# A two-helix minibinder on a plant O-methyltransferase domain

The binder covers a surface built from strands rich in aromatic side chains, a nearby helix and adjoining loops. This surface belongs to an O-methyltransferase domain-containing protein from flowering plants (Mesangiospermae). All structures and binding changes described here are computed predictions, not experimental observations.

Target sequence: MINQTTIAIQNILKFYKGFNNLEQLVDVGGGLGVTLNLITSKYPHIKGINFDLPHVIKHAPSYPGVQFVGGDMFEKVPSGDAIFMKWILHDWSDEHCLKLLKNCYKAIPDNGKVIVVESILPVEPETSSAVKSTSELDVFMMTQNPGGKERSQQQFLNLATAAGFSGIRFECFVCNFWVMEFFK

Starting binder, 67 residues: ESILEKIMEELNKAIVAVLEAILEVQSALEESGGDDDDLKKILKSLQKLEKSLIEAFNMVEAMSNAQ

Computed backbone of the complex, before any changes:
């Protein structure tokens, strides 16, 4: 019954406190609304907007406090006090992530945030010189290749800065992933 | 369960603090051109600490989820 998404969100809700003051939250790539249903069940004052491709949400169930909106995240993201993205950026190249993050930047107010949930790659200390050279080539190769990748904390910071965000707050660690806030 | 959640909360604070320290050392290394042996040594130590803290957190998290 309980799947990985449900376990992850339940643990986020235990440790991450950044939902409490939100009035409207957009879940980009929210699928059938399980994440927002869990969040709005704990925080009934939040209006949830579940945003995904029209065919993904076509048969979504009805959840109190959740509105389903169809669209393409690379074109436009609905506005909210915050935007939530769990396991989205790792599916996409740096080019696509930058386009998406710029859309998210436009969709939040000056005091808003993008809540990003992803794994963070470690950097091996003993190979730092070789890793540095390989990383420069890997970044070039990855920007030329379709598909996604896992990223280091510096790679996430580079994407956030390039999209116009001032920085990242690393809020908590649960289930082997980080909850990060990209802030303006 | 309440005790386990409190332990996880404190471990989480430590993990966040260590990651922030790692980011500061990485920034300092970038400013030095990557050539400061003391900063490299500190970075290696912080990364080992982060790994140990995450391992402890995962153990407690597994115990909590089993309840």
């Amino acid at each position: 019954m309980i799947n990985q998404t449900t376990i992850a969100i339940q643990n986020i809700l235990k440790f991450y406190k950044g939902f409490n003051n939100l009035e409207q939250l957009v879940d980009v790539g929210g699928g059938l609304g399980v994440t927002l249903n869990l969040i709005t069940s704990k925080y009934p004052h939040i209006k949830g907007i579940n945003f995904d491709l029209p065919h993904v949400i076509k048969h979504a169930p009805s959840y109190p406090g959740v509105q389903f909106v169809g669209g393409d995240m690379f074109e436009k993201v609905p506005s909210g006090d915050a935007i939530f993205m769990k396991w989205i950026l790792h599916d996409w190249s740096d080019e696509h992530c930058l386009k998406l993050l710029k859309n998210c930047y436009k969709a939040i107010p000056d005091n808003g945030k993008v809540i990003v949930v992803e794994s963070i790659l470690p950097v091996e200390p003993e190979t730092s010189s070789a890793v540095k050279s390989t990383s420069e080539l890997d970044v070039f190769m990855m920007t030329q290749n379709p598909g996604g990748k896992e990223r280091s904390q510096q790679q996430f910071l580079n994407l956030a800065t390039a999209a116009g965000f001032s920085g990242i707050r690393f809020e908590c660690f649960v289930c082997n992933f980080w909850v990060m806030e990209f802030f303006k | 369960e309440s005790i386990l959640e409190k332990i996880m909360e404190e471990l989480n604070k430590a993990i966040v603090a260590v990651l922030e320290a790692i980011l500061e050392v990485q920034s300092a290394l970038e400013e030095s051109g990557g050539d400061d042996d003391d900063l490299k040594k500190i970075l290696k130590s912080l990364q080992k600490l982060e790994k140990s803290l995450i391992e402890a957190f995962n153990m407690v998290e597994a115990m909590s989820n089993a309840q």

Each design makes one or more replacements in the parent, the best binder so far, and is compared with it.

## Helix 1 and the target's strands

True or false: E9Q/L19Y/F57V/E61L costs the binder some binding.

Prediction: True, binding drops. Binder Y19 keeps the leucine's contacts with target F170 and W178 but loses Q153. V57 gives up the phenylalanine's packing against target F173 and V174, and L61 cannot make the glutamate's hydrogen bond to the target's C175 backbone. The salt bridge from binder E5 to target K14 also goes. Any of these losses may contribute.

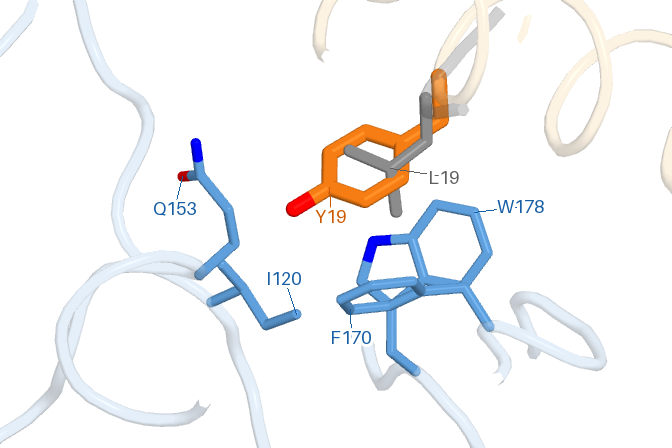
L19Y beside target I120, Q153, F170 and W178, with the old side chain gray, the new one orange and target residues blue. Dashes in these pictures mark polar contacts in a single prediction; the description keeps to bonds found in a majority of the models.

Is it true that L19V/E30K/Q47N/E50L binds more poorly than the parent?

Prediction: Yes, it does. No reliable placement on the target emerges, so its contacts are unknown. Of the replaced residues, only L19 is firmly engaged in the parent, against target Q153, F170 and W178, but its role is not isolated.

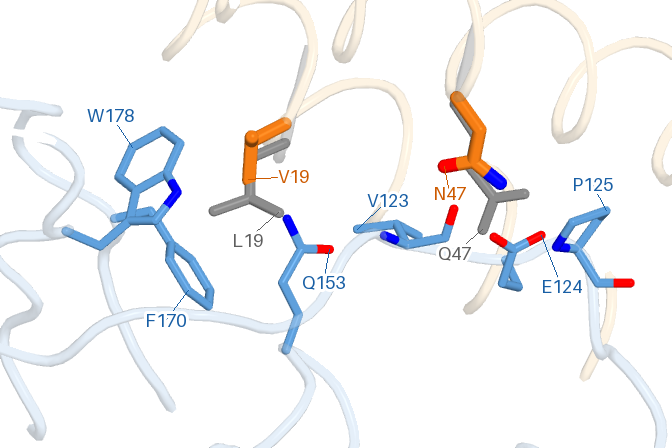
L19V and Q47N with target V123, E124, P125, Q153, F170 and W178.

Is Q26V likely to gain or lose affinity?

Prediction: It is likely to lose affinity. Binder Q26 only grazes target Q153, and the variant's position on the target is uncertain. The contacts do not explain the loss.

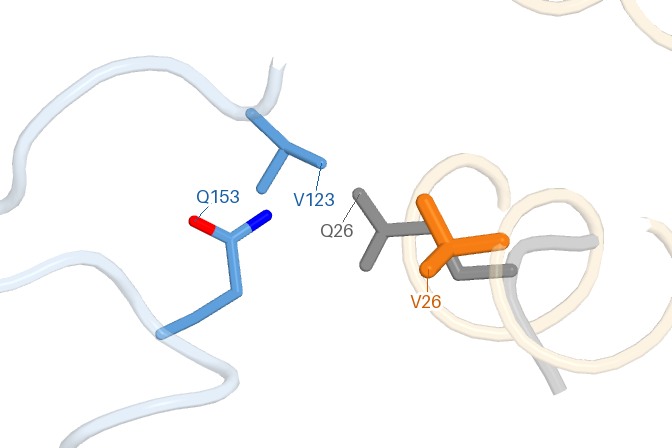
Q26V with target V123 and Q153.

Does N12Q/L19V weaken the interaction?

Prediction: Yes, it weakens it. Binder N12 rests against target C172 and F173 and hydrogen-bonds to the F173 backbone. Glutamine's extra carbon could misplace the amide, but there is no dependable bound structure to check, and position 19 changes too.

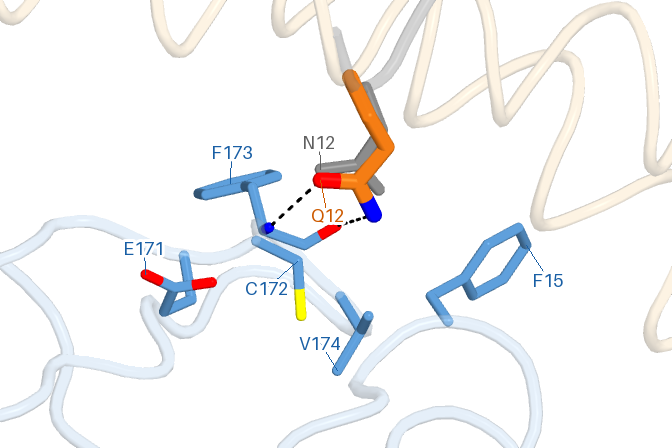
N12Q with target F15, E171, C172, F173 and V174.

## Around target F173 and W178

Does I15M/Q47N hold onto the target as well as the parent?

Prediction: Yes, and even better, so it becomes the parent. Binder M15 lies against target F173 and W178, as isoleucine does. N47 hydrogen-bonds to the backbone of target V123, a loop residue that the longer glutamine only brushes. Binder L19, L23 and Q26 also gain packing against target I120, Q154 and V123, respectively. Methionine's flexibility, the new bond or both may help.

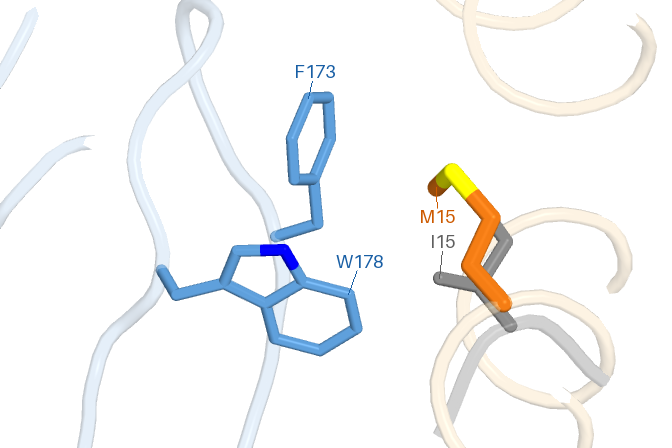
I15M with target F173 and W178.

True or false: M8F/N12W/D35N/F57M reduces binding.

Prediction: True, and by a large margin. The variant cannot be placed with confidence. In the parent, M8 meets target F15, F57 covers target F173 and V174, and N12 bonds to the target's backbone. Swapping that small amide for bulky tryptophan is one plausible cause among several.

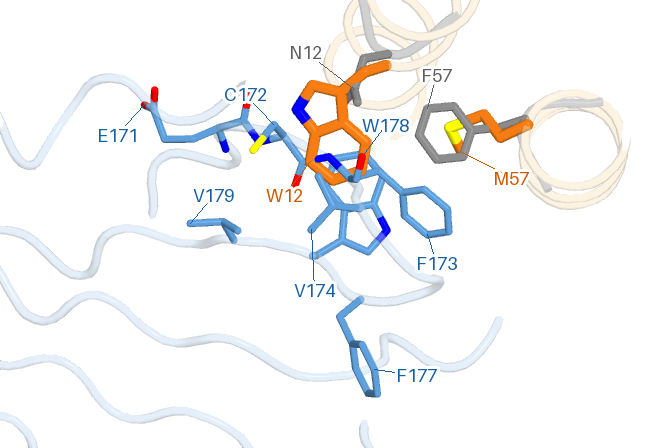
N12W and F57M, laid onto the parent's pose, with target E171, C172, F173, V174, F177, W178 and V179.

Is V16I a poorer binder than the parent?

Prediction: No, it binds more strongly and is carried forward. Binder V16 packs against target W178, while I16 also reaches F170. The backbone of binder L19 gains a hydrogen bond to target Q153, though binder K44 loses its packing against target P125. This lone replacement earns the credit, probably because its extra carbon fills space beside the aromatic rings.

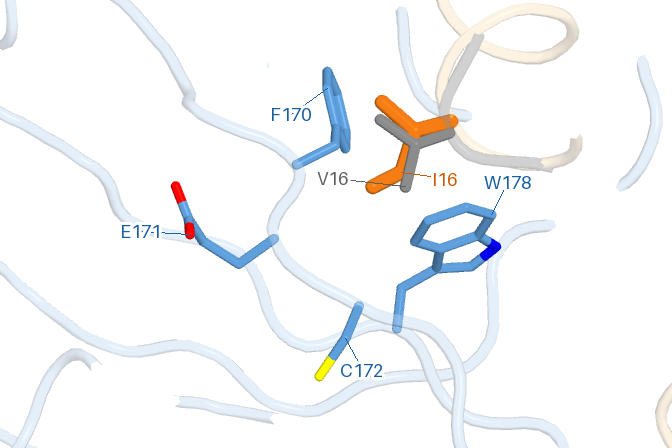
V16I with target F170, E171, C172 and W178.

Should L19V/Q26V/I54E/S64Y gain or lose affinity?

Prediction: It should gain affinity, and it becomes the parent. Binder V19 still packs against target Q153, F170 and W178, though the backbone hydrogen bond goes. V26 adds target Q154 to its contact with V123, E54 stays against target F173, and Y64 only skims the target's helix. Binder N47 now meets target P122, and binder E61 hydrogen-bonds to target N11.

Q26V loses on its own in the starting binder, and L19V appears in earlier losing designs. Either their effects depend on context or the other replacements outweigh them.

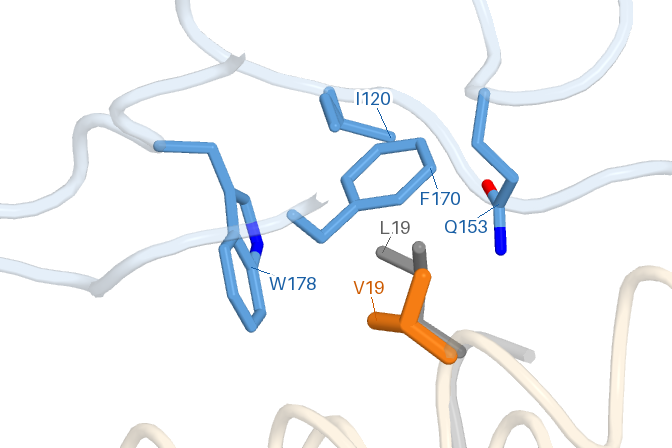
L19V with target I120, Q153, F170 and W178.

## The aromatic patch and the surface around target P125

Does K44N/E54D loosen the interaction?

Prediction: Yes, it weakens it greatly. Both side chains get shorter. Binder N44 loses the lysine's packing against target P125, and D54 scarcely reaches target F173. Binder N47 also leaves target P122. The carbon stems of lysine and glutamate may be supplying useful packing despite their charged tips.

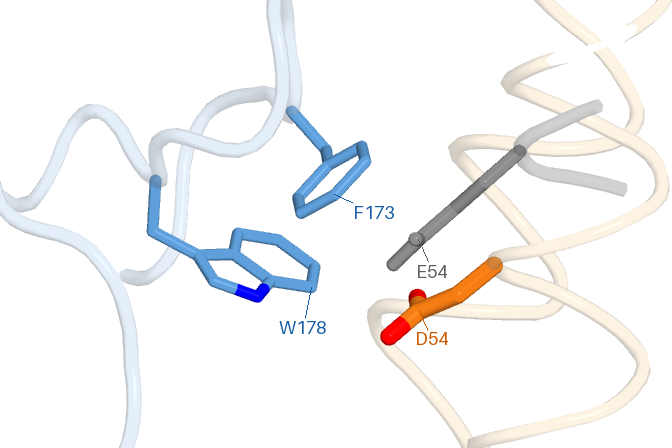
E54D with target F173 and W178.

Does V19M/L29V/G33A/G34A hold on as well as before?

Prediction: Yes, about as well, and the parent stays. Binder M19 keeps the valine's partners and adds target I120, while binder L23 loses target Q154. The other replacements give up only glancing contacts with target S128 and S129. Gains and losses may cancel.

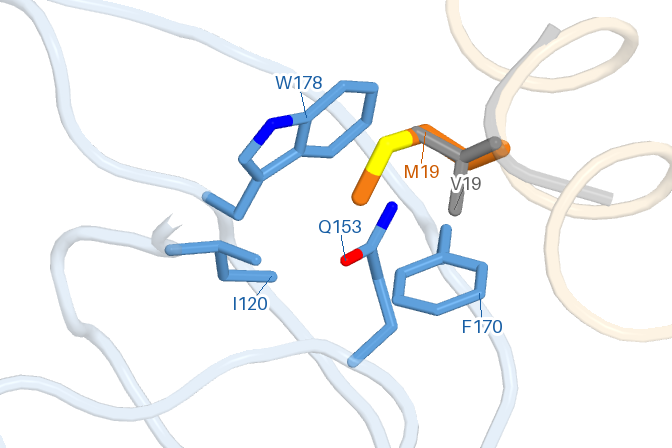
V19M with target I120, Q153, F170 and W178.

True or false: I16S/E54W sacrifices some binding.

Prediction: True, a great deal of it. Binder S16 hydrogen-bonds to the target's F170 backbone but loses the isoleucine's packing against F170, E171 and W178. W54 keeps target F173 and adds packing and a hydrogen bond with N176. Elsewhere, binder Y64 gains target F15 and binder N47 loses target P122. The new bonds may fail to repay the lost hydrophobic packing at position 16, although tryptophan's bulk could also hurt.

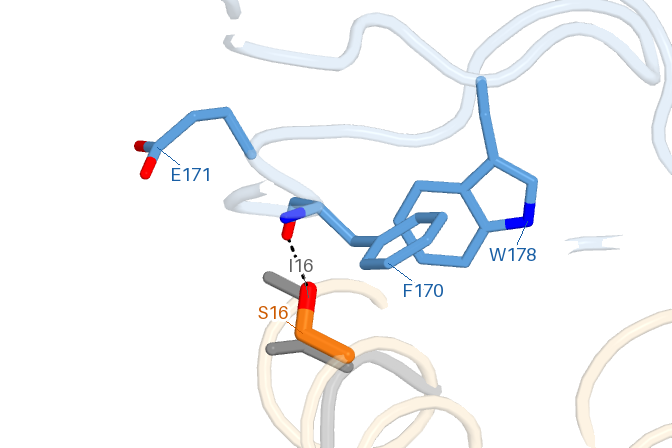
I16S with target F170, E171 and W178.

Is it true that D37K binds less well than the parent?

Prediction: No, binding is comparable, and the parent is kept. Neither side chain makes lasting contact with the target, which probably explains why reversing the charge matters so little.

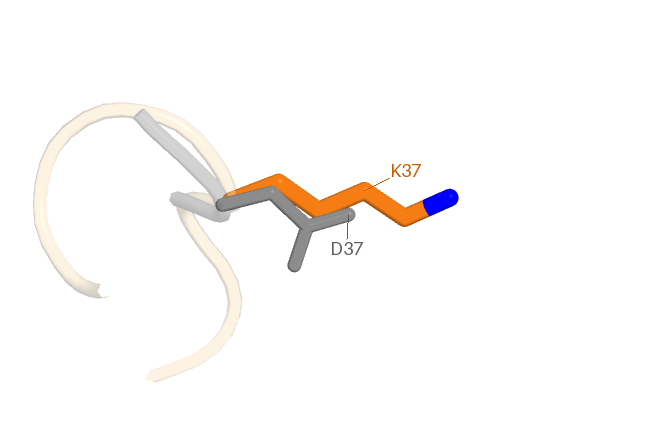
D37K, with no target residue close enough to be drawn.

Is affinity likely to rise or fall with E9Q/I16L/K40R/L43I?

Prediction: It is likely to fall sharply. The variant has no trustworthy bound arrangement. The replacements look conservative, but each alters a contact residue: E9 meets target F15, I16 sits on target F170, E171 and W178, and K40 and L43 lean on the target's P125 loop. Changed branching at 16 or 43 could spoil the fit, but no replacement can be singled out.

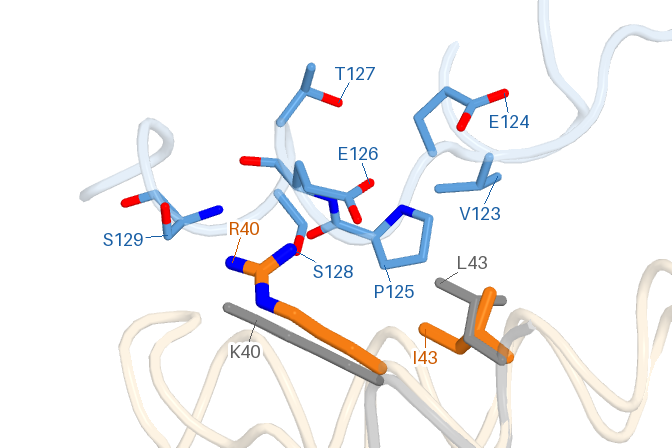
L43I and K40R, laid onto the parent's pose, with target V123 through S129.

## Where helix 2 meets the target's helix and strands

Does V19L/V26E/E54I/Y64D weaken the interaction?

Prediction: Yes, the interaction weakens. Binder L19 and I54 restore starting residues and keep the parent's packing partners, while D64 gains a salt bridge to target K14. However, E26 only brushes target V123 and Q154, where valine packs. Binder L43 and N47 lose packing against target P125 and P122, and binder E61 loses its bond to target N11. The salt bridge apparently does not compensate.

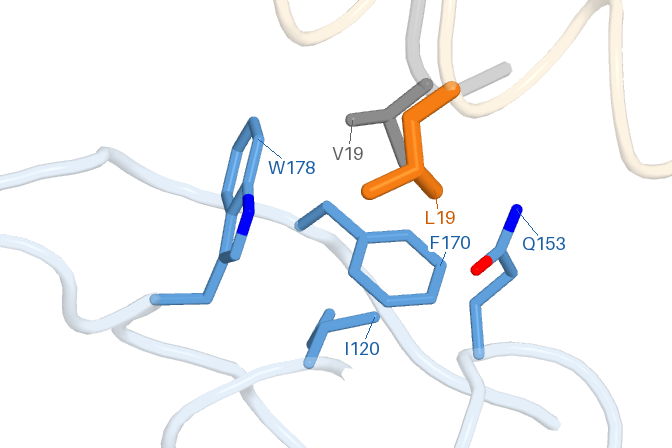
V19L with target I120, Q153, F170 and W178.

Does E54D/E61R keep its grip on the target?

Prediction: No, it holds on far less well. In the parent, E61 hydrogen-bonds to target N11 and the C175 backbone and packs against V174 and C175. Arginine reverses the charge and replaces hydrogen-bond acceptors with donors, while aspartate shortens the reach toward target F173. Either could matter, but the modelled complex is too uncertain to show the new contacts.

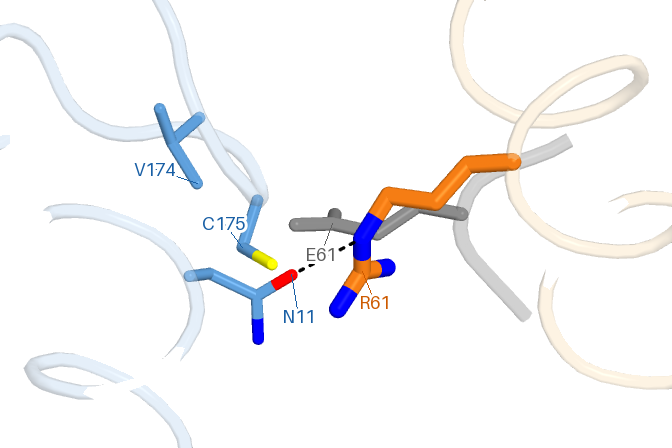
E61R with target N11, V174 and C175.

## The whole interface

The best design carries I15M/V16I/L19V/Q26V/Q47N/I54E/S64Y. It is predicted to bind far better than the starting binder, with a confidently modelled interface.

Final sequence: ESILEKIMEELNKAMIAVVEAILEVVSALEESGGDDDDLKKILKSLNKLEKSLEEAFNMVEAMYNAQ

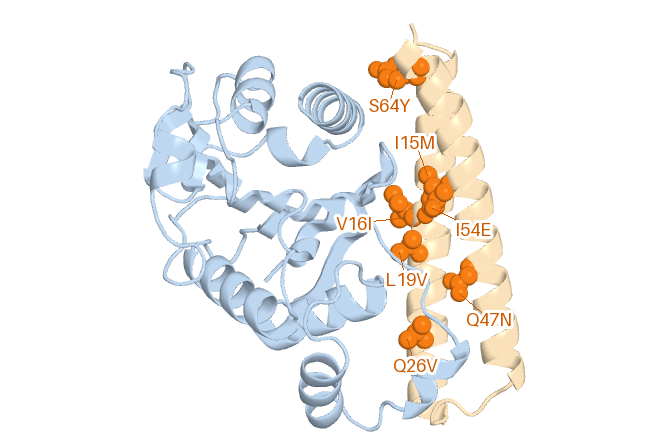
The final complex, with the target pale blue, the binder pale orange and side chains that differ from the start as orange spheres.

What does this target want from a binder?

The predictions favor hydrophobic side chains over target F170, F173 and W178, supplied by binder M15, I16, V19, L23 and F57. Isoleucine at 16 has the clearest support, since it improves on valine with no other change. Position 19 seems more permissive: leucine, valine and methionine all pack there.

Around this core, the favored design places hydrogen-bonding side chains against the target's backbone: binder N12 to F173, N47 to V123 and E61 to C175. Binder E5 pairs with target K14, binder E54 reaches target F173, and binder K40, L43 and K44 cover target P125.

The predictions disfavor designs with serine or leucine at 16, larger residues at 12, aspartate or tryptophan at 54, or loss of F57 or E61, although each of these comes with other replacements. They favor preserving existing packing and backbone hydrogen bonds over trading them for a new polar contact.